An arginine projected from a helix of the target, a GIY-YIG nuclease superfamily protein from Bacteroidetes bacterium ADurb.Bin141, with a phenylalanine one turn away. The site continued across a short strand to a second helix and a loop bearing tyrosine and histidine. The binder was a helical miniprotein of 79 residues.

Target sequence: MPCAYIIFSPALNKFYIGASSENATQRLEKHNLASYGSHFTSAANDWQLKLEIPCASFSLARKIELYIKKMKSRKFIEKLIASPDEVQILIDKCSATDSPD

Starting binder: SLYDYLARLRKRDRRRFRRFLRRFERRYGPYSEEVRIVVGDALKAMDKGEDVDDDAIDVIVEFAADNGVSSAAVVALVQ

Modelled complex:
Amino acid sequence: MPCAYIIFSPALNKFYIGASSENATQRLEKHNLASYGSHFTSAANDWQLKLEIPCASFSLARKIELYIKKMKSRKFIEKLIASPDEVQILIDKCSATDSPD
Amino acid sequence: SLYDYLARLRKRDRRRFRRFLRRFERRYGPYSEEVRIVVGDALKAMDKGEDVDDDAIDVIVEFAADNGVSSAAVVALVQ
């Protein structure tokens, strides 16, 4: 099932935001195995799933990913992790729009 | 690695990187919504003169790994 996801590395003290056509657990495993080479996620093997937002389509998951990335706000990320209501507001915003670009 | 190769190509040769993205999307986009959408977004960003983040490279490396497409086959599209 498509999803937007947020993972966190305690070692790096950094979040990574992505979108996937598969579930976030499979994608997280690949990040922790450093399957993608020198990408910044390969700098750590302690990535933890912090949020998975199941979506009916990859298109929606991608819109959500881009919205979160464009905010460039750690506080926004932390609010999403802590609040299902904020996640639903985000889903509703992205569902109502064409590509934000 | 394939990721490192593509990241270096992006830095050193924006024009060749764009051509590669278009070839990859044309060849594999019909088989993957992720490729079509994410590589398409990167091409649009490049046409606007914007920086291209790692998303397209991530998707290409993931697609290749998931579908048994060798690094050599991917690199062959750089021509």

Nothing here was measured: the structures were predicted, and each effect on binding was a computational judgment of the modelled interface. Below, edited residues belong to the binder, and the partners they touch belong to the target.

## Variant 1: D41E

Asp41, on the binder's third helix, formed a salt bridge with the target's Arg62. Lengthening it to glutamate was predicted to be advantageous, and this variant became the current lead. Glu41 kept the bridge and also lay against the arginine, probably because its extra methylene gave it more reach. Elsewhere, binder Asp58 gained a hydrogen bond to the backbone of target His39.

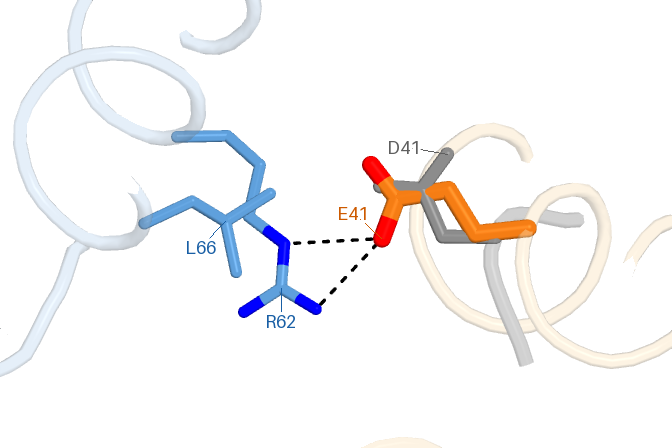
D41E beside target Arg62 and Leu66, with the old side chain in gray, the new one in orange and target residues in blue. The close-ups each come from a single predicted structure, whose polar contacts are dashed; the text follows the consensus of the predictions, so the two can differ.

## Variant 2: K44R/D58L/E62M

Lys44 had no stable partner. On the fourth helix, Asp58 hydrogen-bonded to the target's His39 backbone, while Glu62 paired with Arg27 and met the Tyr36–Ser38 loop. Predicted binding was reduced. Leu58 touched His39, Met62 touched Arg27 and Tyr36, and Arg44 remained unengaged. Trading polar bonds for nonpolar contact may have been the cost, though no edit was isolated.

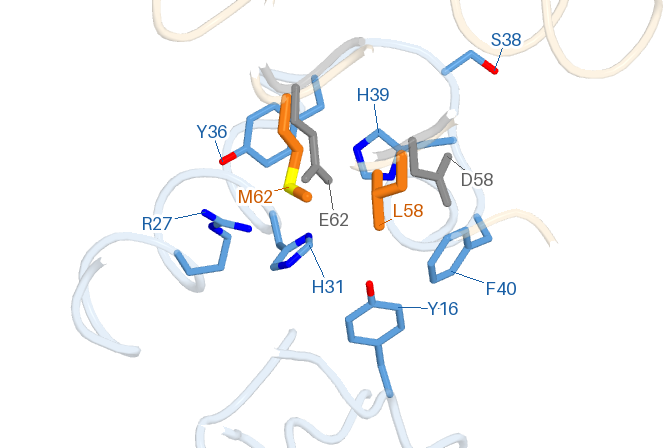
E62M and D58L near target Arg27, Tyr36, Ser38 and His39.

## Variant 3: E41S

Glu41 rested against the target's Arg62 and paired with its charge. With serine there, the binder was less likely to bind, by the model. Ser41 only grazed target Asp101, apparently lacking both the length and the charge to hold the arginine.

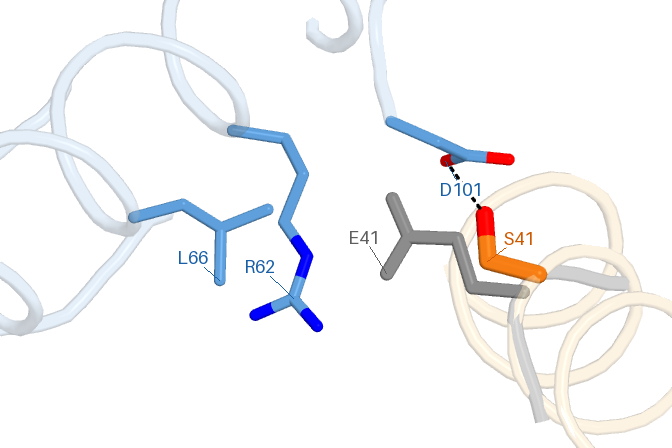
E41S with target Arg62, Leu66 and Asp101.

## Variant 4: E33S/E34H/K44T/D66L

Glu33 and Glu34, on the third helix, both touched the target's Phe58. Glu34 also hydrogen-bonded to Ser21, backbone included, and bridged to Arg27. Lys44 was free, and Asp66, on the fourth helix, bonded to Lys30 and Tyr36. The set was predicted to be severely damaging. The binder could no longer be placed reliably, plausibly because acidic anchors on both helices were gone.

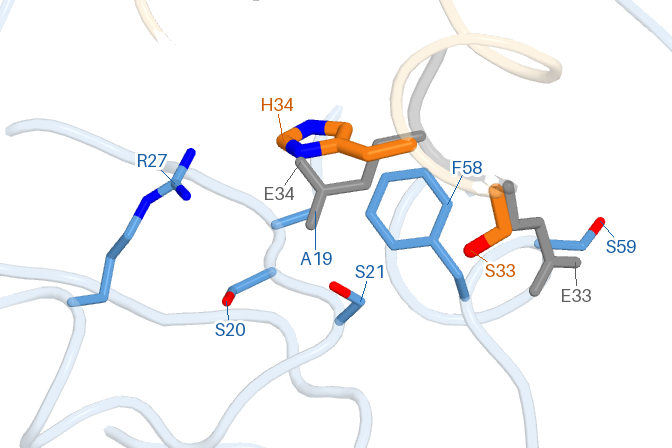
E34H and E33S near target Ser21, Arg27 and Phe58.

## Variant 5: E62D

Glu62 linked the target's Arg27 to the Tyr36–Ser38 loop. The shorter acid was predicted to be tolerated, and the current lead stayed in place. Asp62 kept the salt bridge but gave up the loop contacts, which suggested that they added little here.

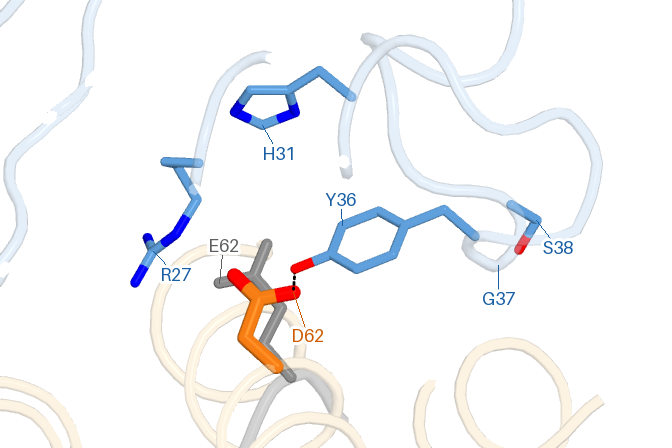
E62D beside target Arg27, Tyr36, Gly37 and Ser38.

## Variant 6: E33F/E34H/I37L/E62D

Glu33, Glu34 and Ile37 surrounded the target's Phe58, with Glu34 also holding Ser21 and Ile37 reaching Ser59. Glu62 paired with Arg27. Predicted binding fell sharply, leaving no dependable arrangement to inspect. Since E62D alone had been tolerated, suspicion fell on the third-helix edits.

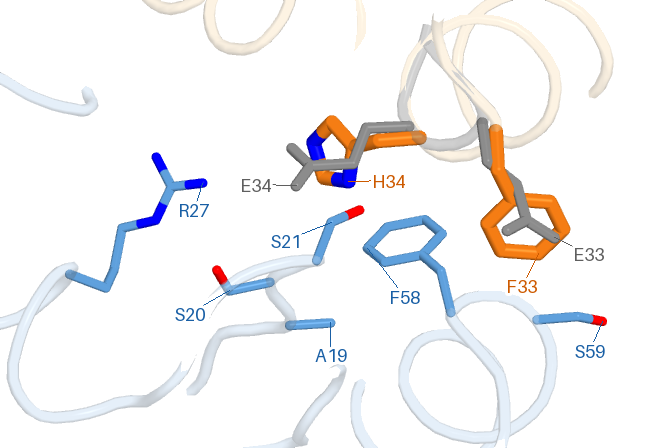
E34H and E33F, overlaid on the earlier design's pose, near target Ser21, Arg27 and Phe58.

## Variant 7: E25A/V38T/E41D

Glu25, on the second helix, had no lasting target contact. Val38 sat between the target's Phe58 and Arg62, and Glu41 lay along that arginine. The model rated this variant less likely to bind. Ala25 stayed clear, the more polar Thr38 lost Phe58, and Asp41 kept only the salt bridge. Undoing the earlier gain at position 41 probably contributed.

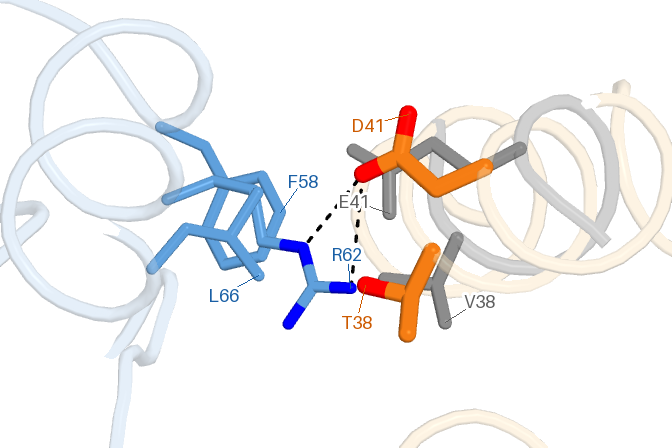
E41D and V38T with target Phe58, Arg62 and Leu66.

## Variant 8: E34K/E41R/E62L

Glu34 and Glu62 paired with the target's Arg27, and Glu41 with its Arg62. Replacing them was predicted to be highly damaging, and no credible complex emerged. Positive side chains now stood where acids had faced arginines, making repulsion a likely factor.

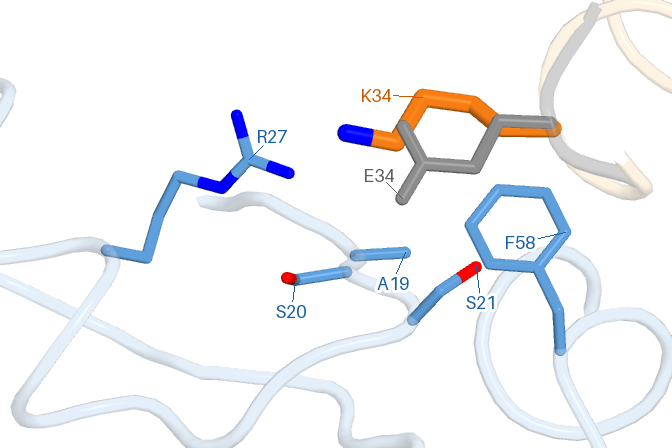
E34K, overlaid on the earlier design's pose, near target Ser21, Arg27 and Phe58.

## Variant 9: Y3W/V38I/V75L

Tyr3, on the first helix, touched the target's His39, and Val38 touched Phe58 and Arg62. Val75, on the fifth helix, had no regular partner. Predicted binding improved, and all three edits were carried forward as the current lead. Trp3 and Ile38 kept the same partners, while Leu75 stayed off the target. Larger nonpolar side chains may have fitted more snugly, but the contacts did not reveal which edit helped.

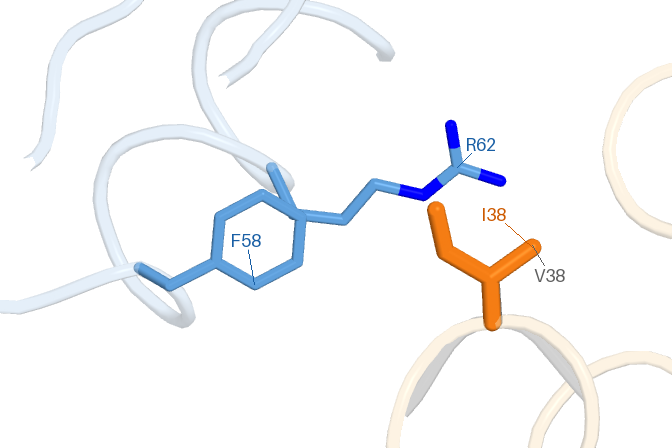
V38I beside target Phe58 and Arg62.

## Variant 10: E62D

In the current lead, Glu62 still bridged to the target's Arg27 and touched Tyr36, Gly37 and Ser38. Aspartate left predicted binding essentially unchanged and was not adopted. This time Asp62 lost the salt bridge, instead touching Tyr36 and hydrogen-bonding to the Gly37 backbone. The position seemed able to exchange one polar partner for another.

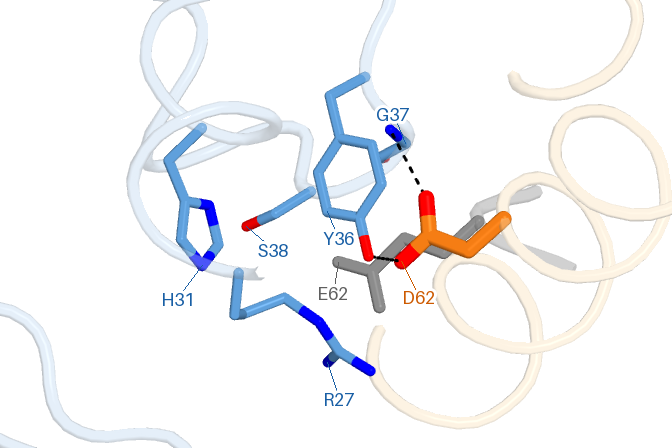
E62D with target Arg27, Tyr36, Gly37 and Ser38.

## Variant 11: E34S/I37V/E41M/D66N

Glu34, Glu41 and Asp66 paired with the target's Arg27, Arg62 and Lys30, respectively, and Ile37 covered Phe58 and Ser59. This variant was far less likely to bind, by the model, and its placement was uncertain. Neutralizing acids across such a basic surface offered a plausible explanation.

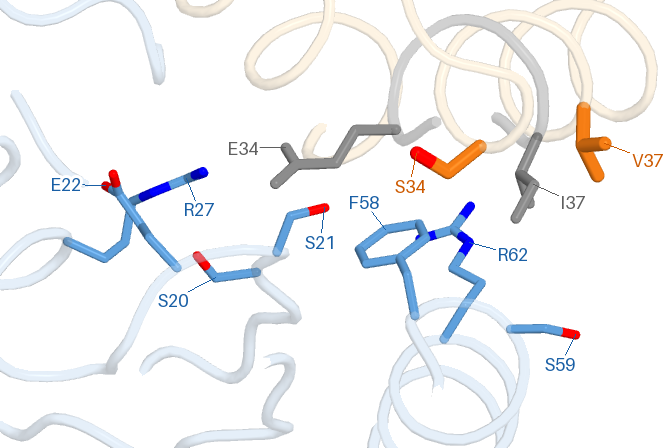
E34S and I37V, overlaid on the earlier design's pose, near target Ser21, Arg27, Phe58 and Ser59.

## Variant 12: E62W

Glu62 had its salt bridge to the target's Arg27 and its contacts along the Tyr36–Ser38 loop. Tryptophan was predicted to be damaging. Its ring spread over Arg27, His31 and the loop, but the bridge vanished, and binder Glu34 and Val61 slipped off target Ser20 and Gly37. In this setting, the added surface apparently did not repay those losses.

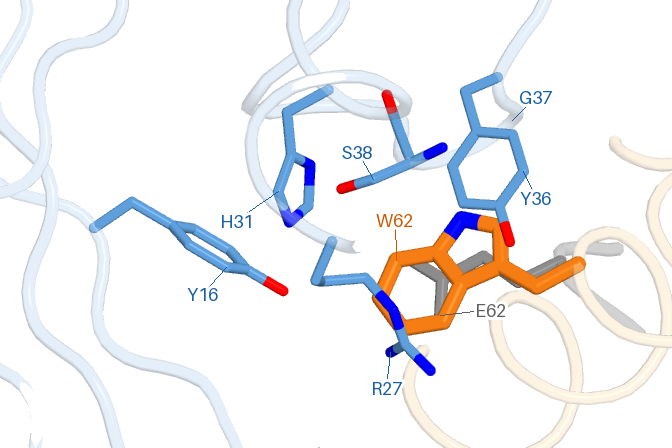
E62W among target Arg27, His31, Tyr36, Gly37 and Ser38.

## Variant 13: E34F/I37V/D66E

Glu34 bonded to the target's Ser21 and Arg27, Ile37 rested on Phe58 and Ser59, and Asp66 held Lys30 and Tyr36. Predicted binding was greatly reduced, with no trustworthy binding geometry. Position 66 remained acidic, so a likelier culprit was Phe34, whose ring could not reproduce the glutamate's polar bonds.

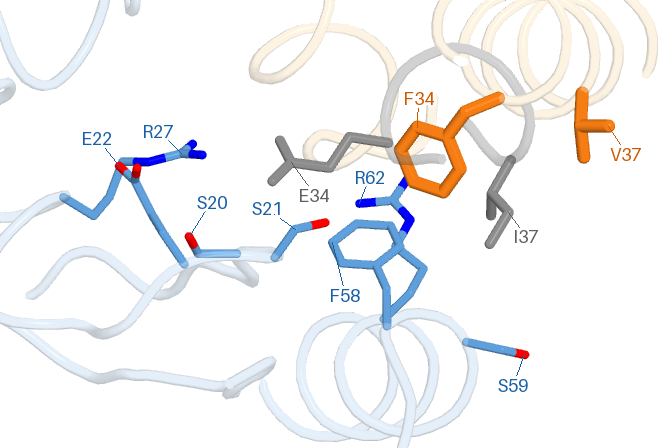
E34F and I37V, overlaid on the earlier design's pose, near target Ser21, Arg27, Phe58 and Ser59.

## Variant 14: D66H

Asp66 formed a salt bridge with the target's Lys30 and a hydrogen bond with Tyr36. Histidine made binding less likely, by the model. His66 still touched and hydrogen-bonded to Lys30, but the charge pairing and the Tyr36 bond disappeared. A largely neutral ring seemed a poor substitute for a carboxylate here.

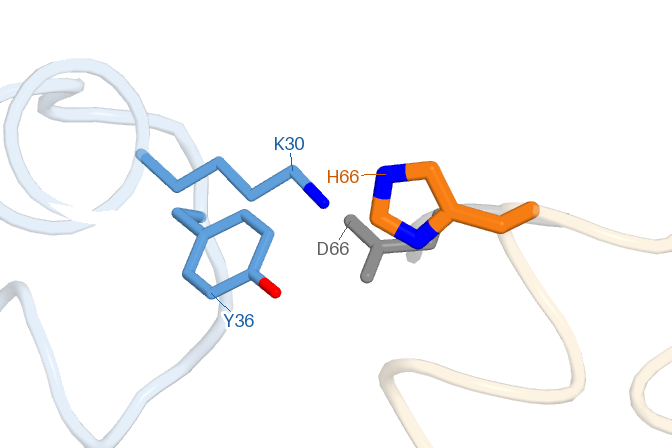
D66H beside target Lys30 and Tyr36.

## Variant 15: W3F/E33D/E34V/D58L

Trp3 touched the target's His39, Glu33 touched Phe58, and Glu34 held Ser21 and Arg27. Asp58 only brushed the Gly37–His39 stretch. Together the edits were predicted to be very damaging, and the model could not settle on a docking position. Valine's inability to replace the bonds of Glu34 was one possible cause.

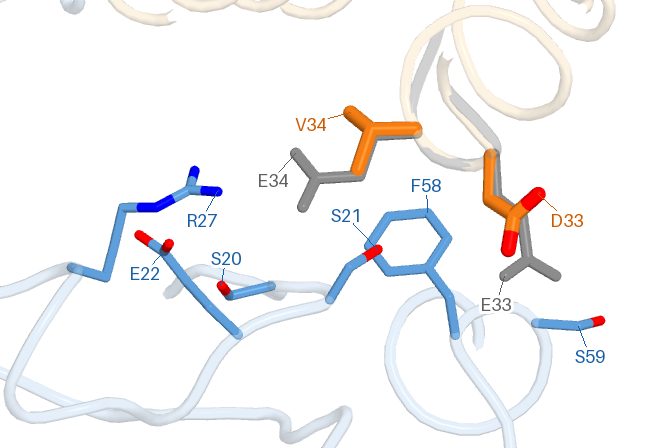
E34V and E33D, overlaid on the earlier design's pose, near target Ser21, Arg27 and Phe58.

## Variant 16: R15K/E25H/V59A/E62W

Arg15 and Glu25, on the second helix, and Val59, on the fourth, had no persistent target contacts. Glu62 paired with the target's Arg27 and met the loop. The combination was predicted to be advantageous and became the current lead.

Trp62 lay against the target's Arg27, Lys30, His31, Tyr36 and Gly37, while the other new residues stayed off the interface. Because E62W alone had reduced predicted binding, the gain depended on the accompanying edits. The smaller Ala59, about a turn away, might have let the ring settle differently, but the contacts did not establish this.

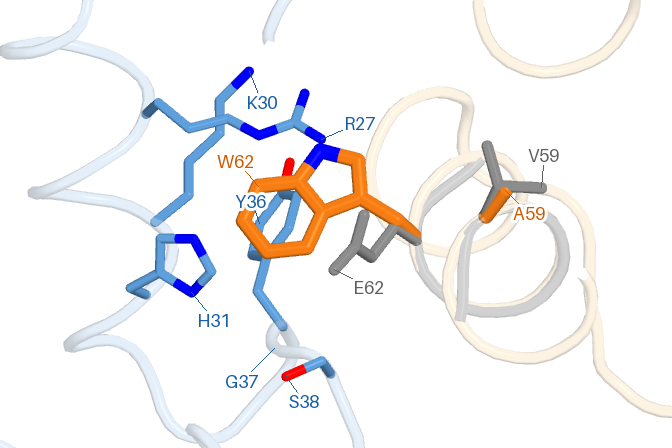
E62W and V59A with target Arg27, Lys30, His31 and Tyr36.

## Variant 17: E33R/E34S/I38N/D58L

Glu33, Glu34 and Ile38 all met the target's Phe58, with Glu34 also bonded to Ser21 and Arg27, and Ile38 touching Arg62. Asp58 bonded to the His39 backbone. Predicted binding dropped steeply, and no reliable complex was obtained. The edits probably disturbed both the polar bonds and the nonpolar cover of the phenylalanine.

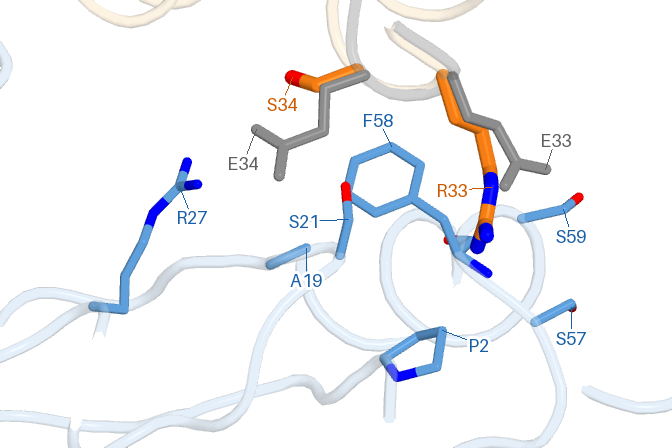
E34S and E33R, overlaid on the earlier design's pose, near target Ser21, Arg27 and Phe58.

## Variant 18: D4Y/E34P/D55N

Asp4 skimmed the target's His39, and Glu34 held Ser21 and Arg27. Asp55, on the fourth helix, bridged to Arg62 and Lys69, though it sat near the like-charged Glu65. By the model, the variant was much less likely to bind, and its orientation was unresolved. Besides the loss of charge, proline may have distorted the third helix.

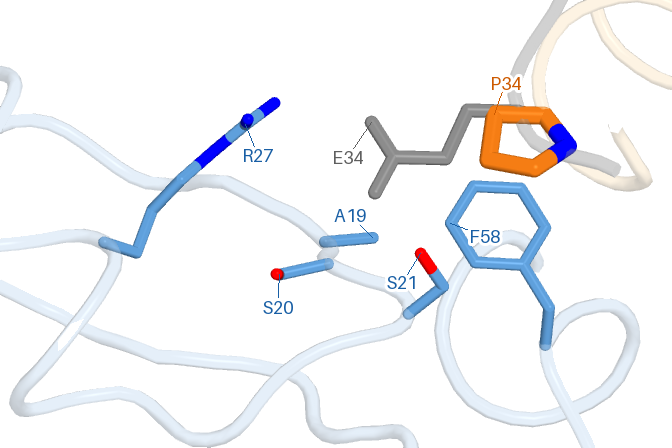
E34P near target Ser20, Ser21, Arg27 and Phe58.

## Variant 19: W3I/D4E/D58A/D66N

Trp3 touched the target's His39, Asp4 grazed it, and Asp58 bonded to its backbone. Asp66 engaged Lys30 and Tyr36. These edits were predicted to be strongly damaging. Ile3 reached Gly37 and His39, Glu4 had no stable partner, and Ala58 shifted to Phe40. Asn66 hydrogen-bonded to Lys30 without the salt bridge or the Tyr36 bond, much as histidine had. Losing polar bonds at both ends of the loop probably mattered.

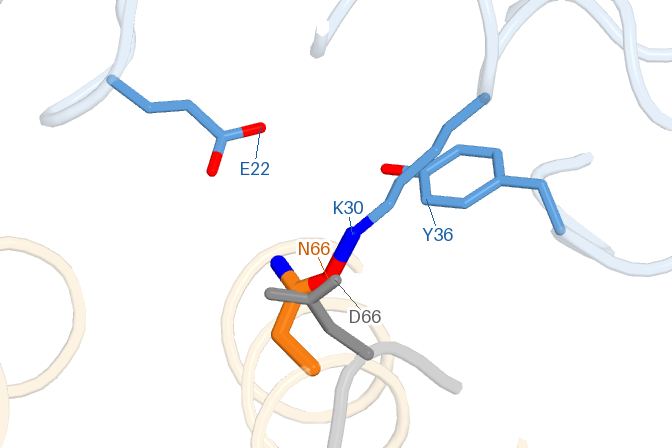
D66N with target Glu22, Lys30 and Tyr36.

## The final design

Variant 16 was the best overall, with a confidently modelled interface and predicted binding far above that of the starting binder. It carried Y3W/R15K/E25H/V38I/D41E/V59A/E62W/V75L.

Final binder: SLWDYLARLRKRDRKRFRRFLRRFHRRYGPYSEEVRIIVGEALKAMDKGEDVDDDAIDAIVWFAADNGVSSAAVLALVQ

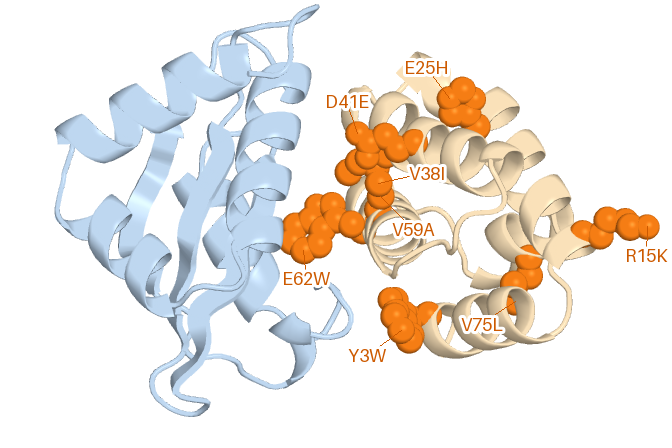
The whole final complex, with the target in pale blue, the binder in pale orange and side chains that differ from the start as orange spheres.

The predictions favored acids facing the target's basic residues. Binder position 41 did best with glutamate, long enough to lie along target Arg62 as well as pair with it. Binder Asp66 suited target Lys30 and Tyr36, and binder Asp55 bridged to target Arg62 and Lys69. Binder Glu34, bonded to target Ser21 and Arg27, appeared central: every variant replacing it lost a reliable placement, although it was never edited alone.

Around these acids, the favored design set binder Ile37 and Ile38 against target Phe58, with binder Trp3 and Asp58 at target His39. Binder position 62 accepted either acid, whereas tryptophan was favored only together with edits away from the interface. The predictions argued against neutralizing or reversing the acids at binder positions 34, 41 and 66, and, less firmly, against a nonpolar residue at 58 or a polar one at 38.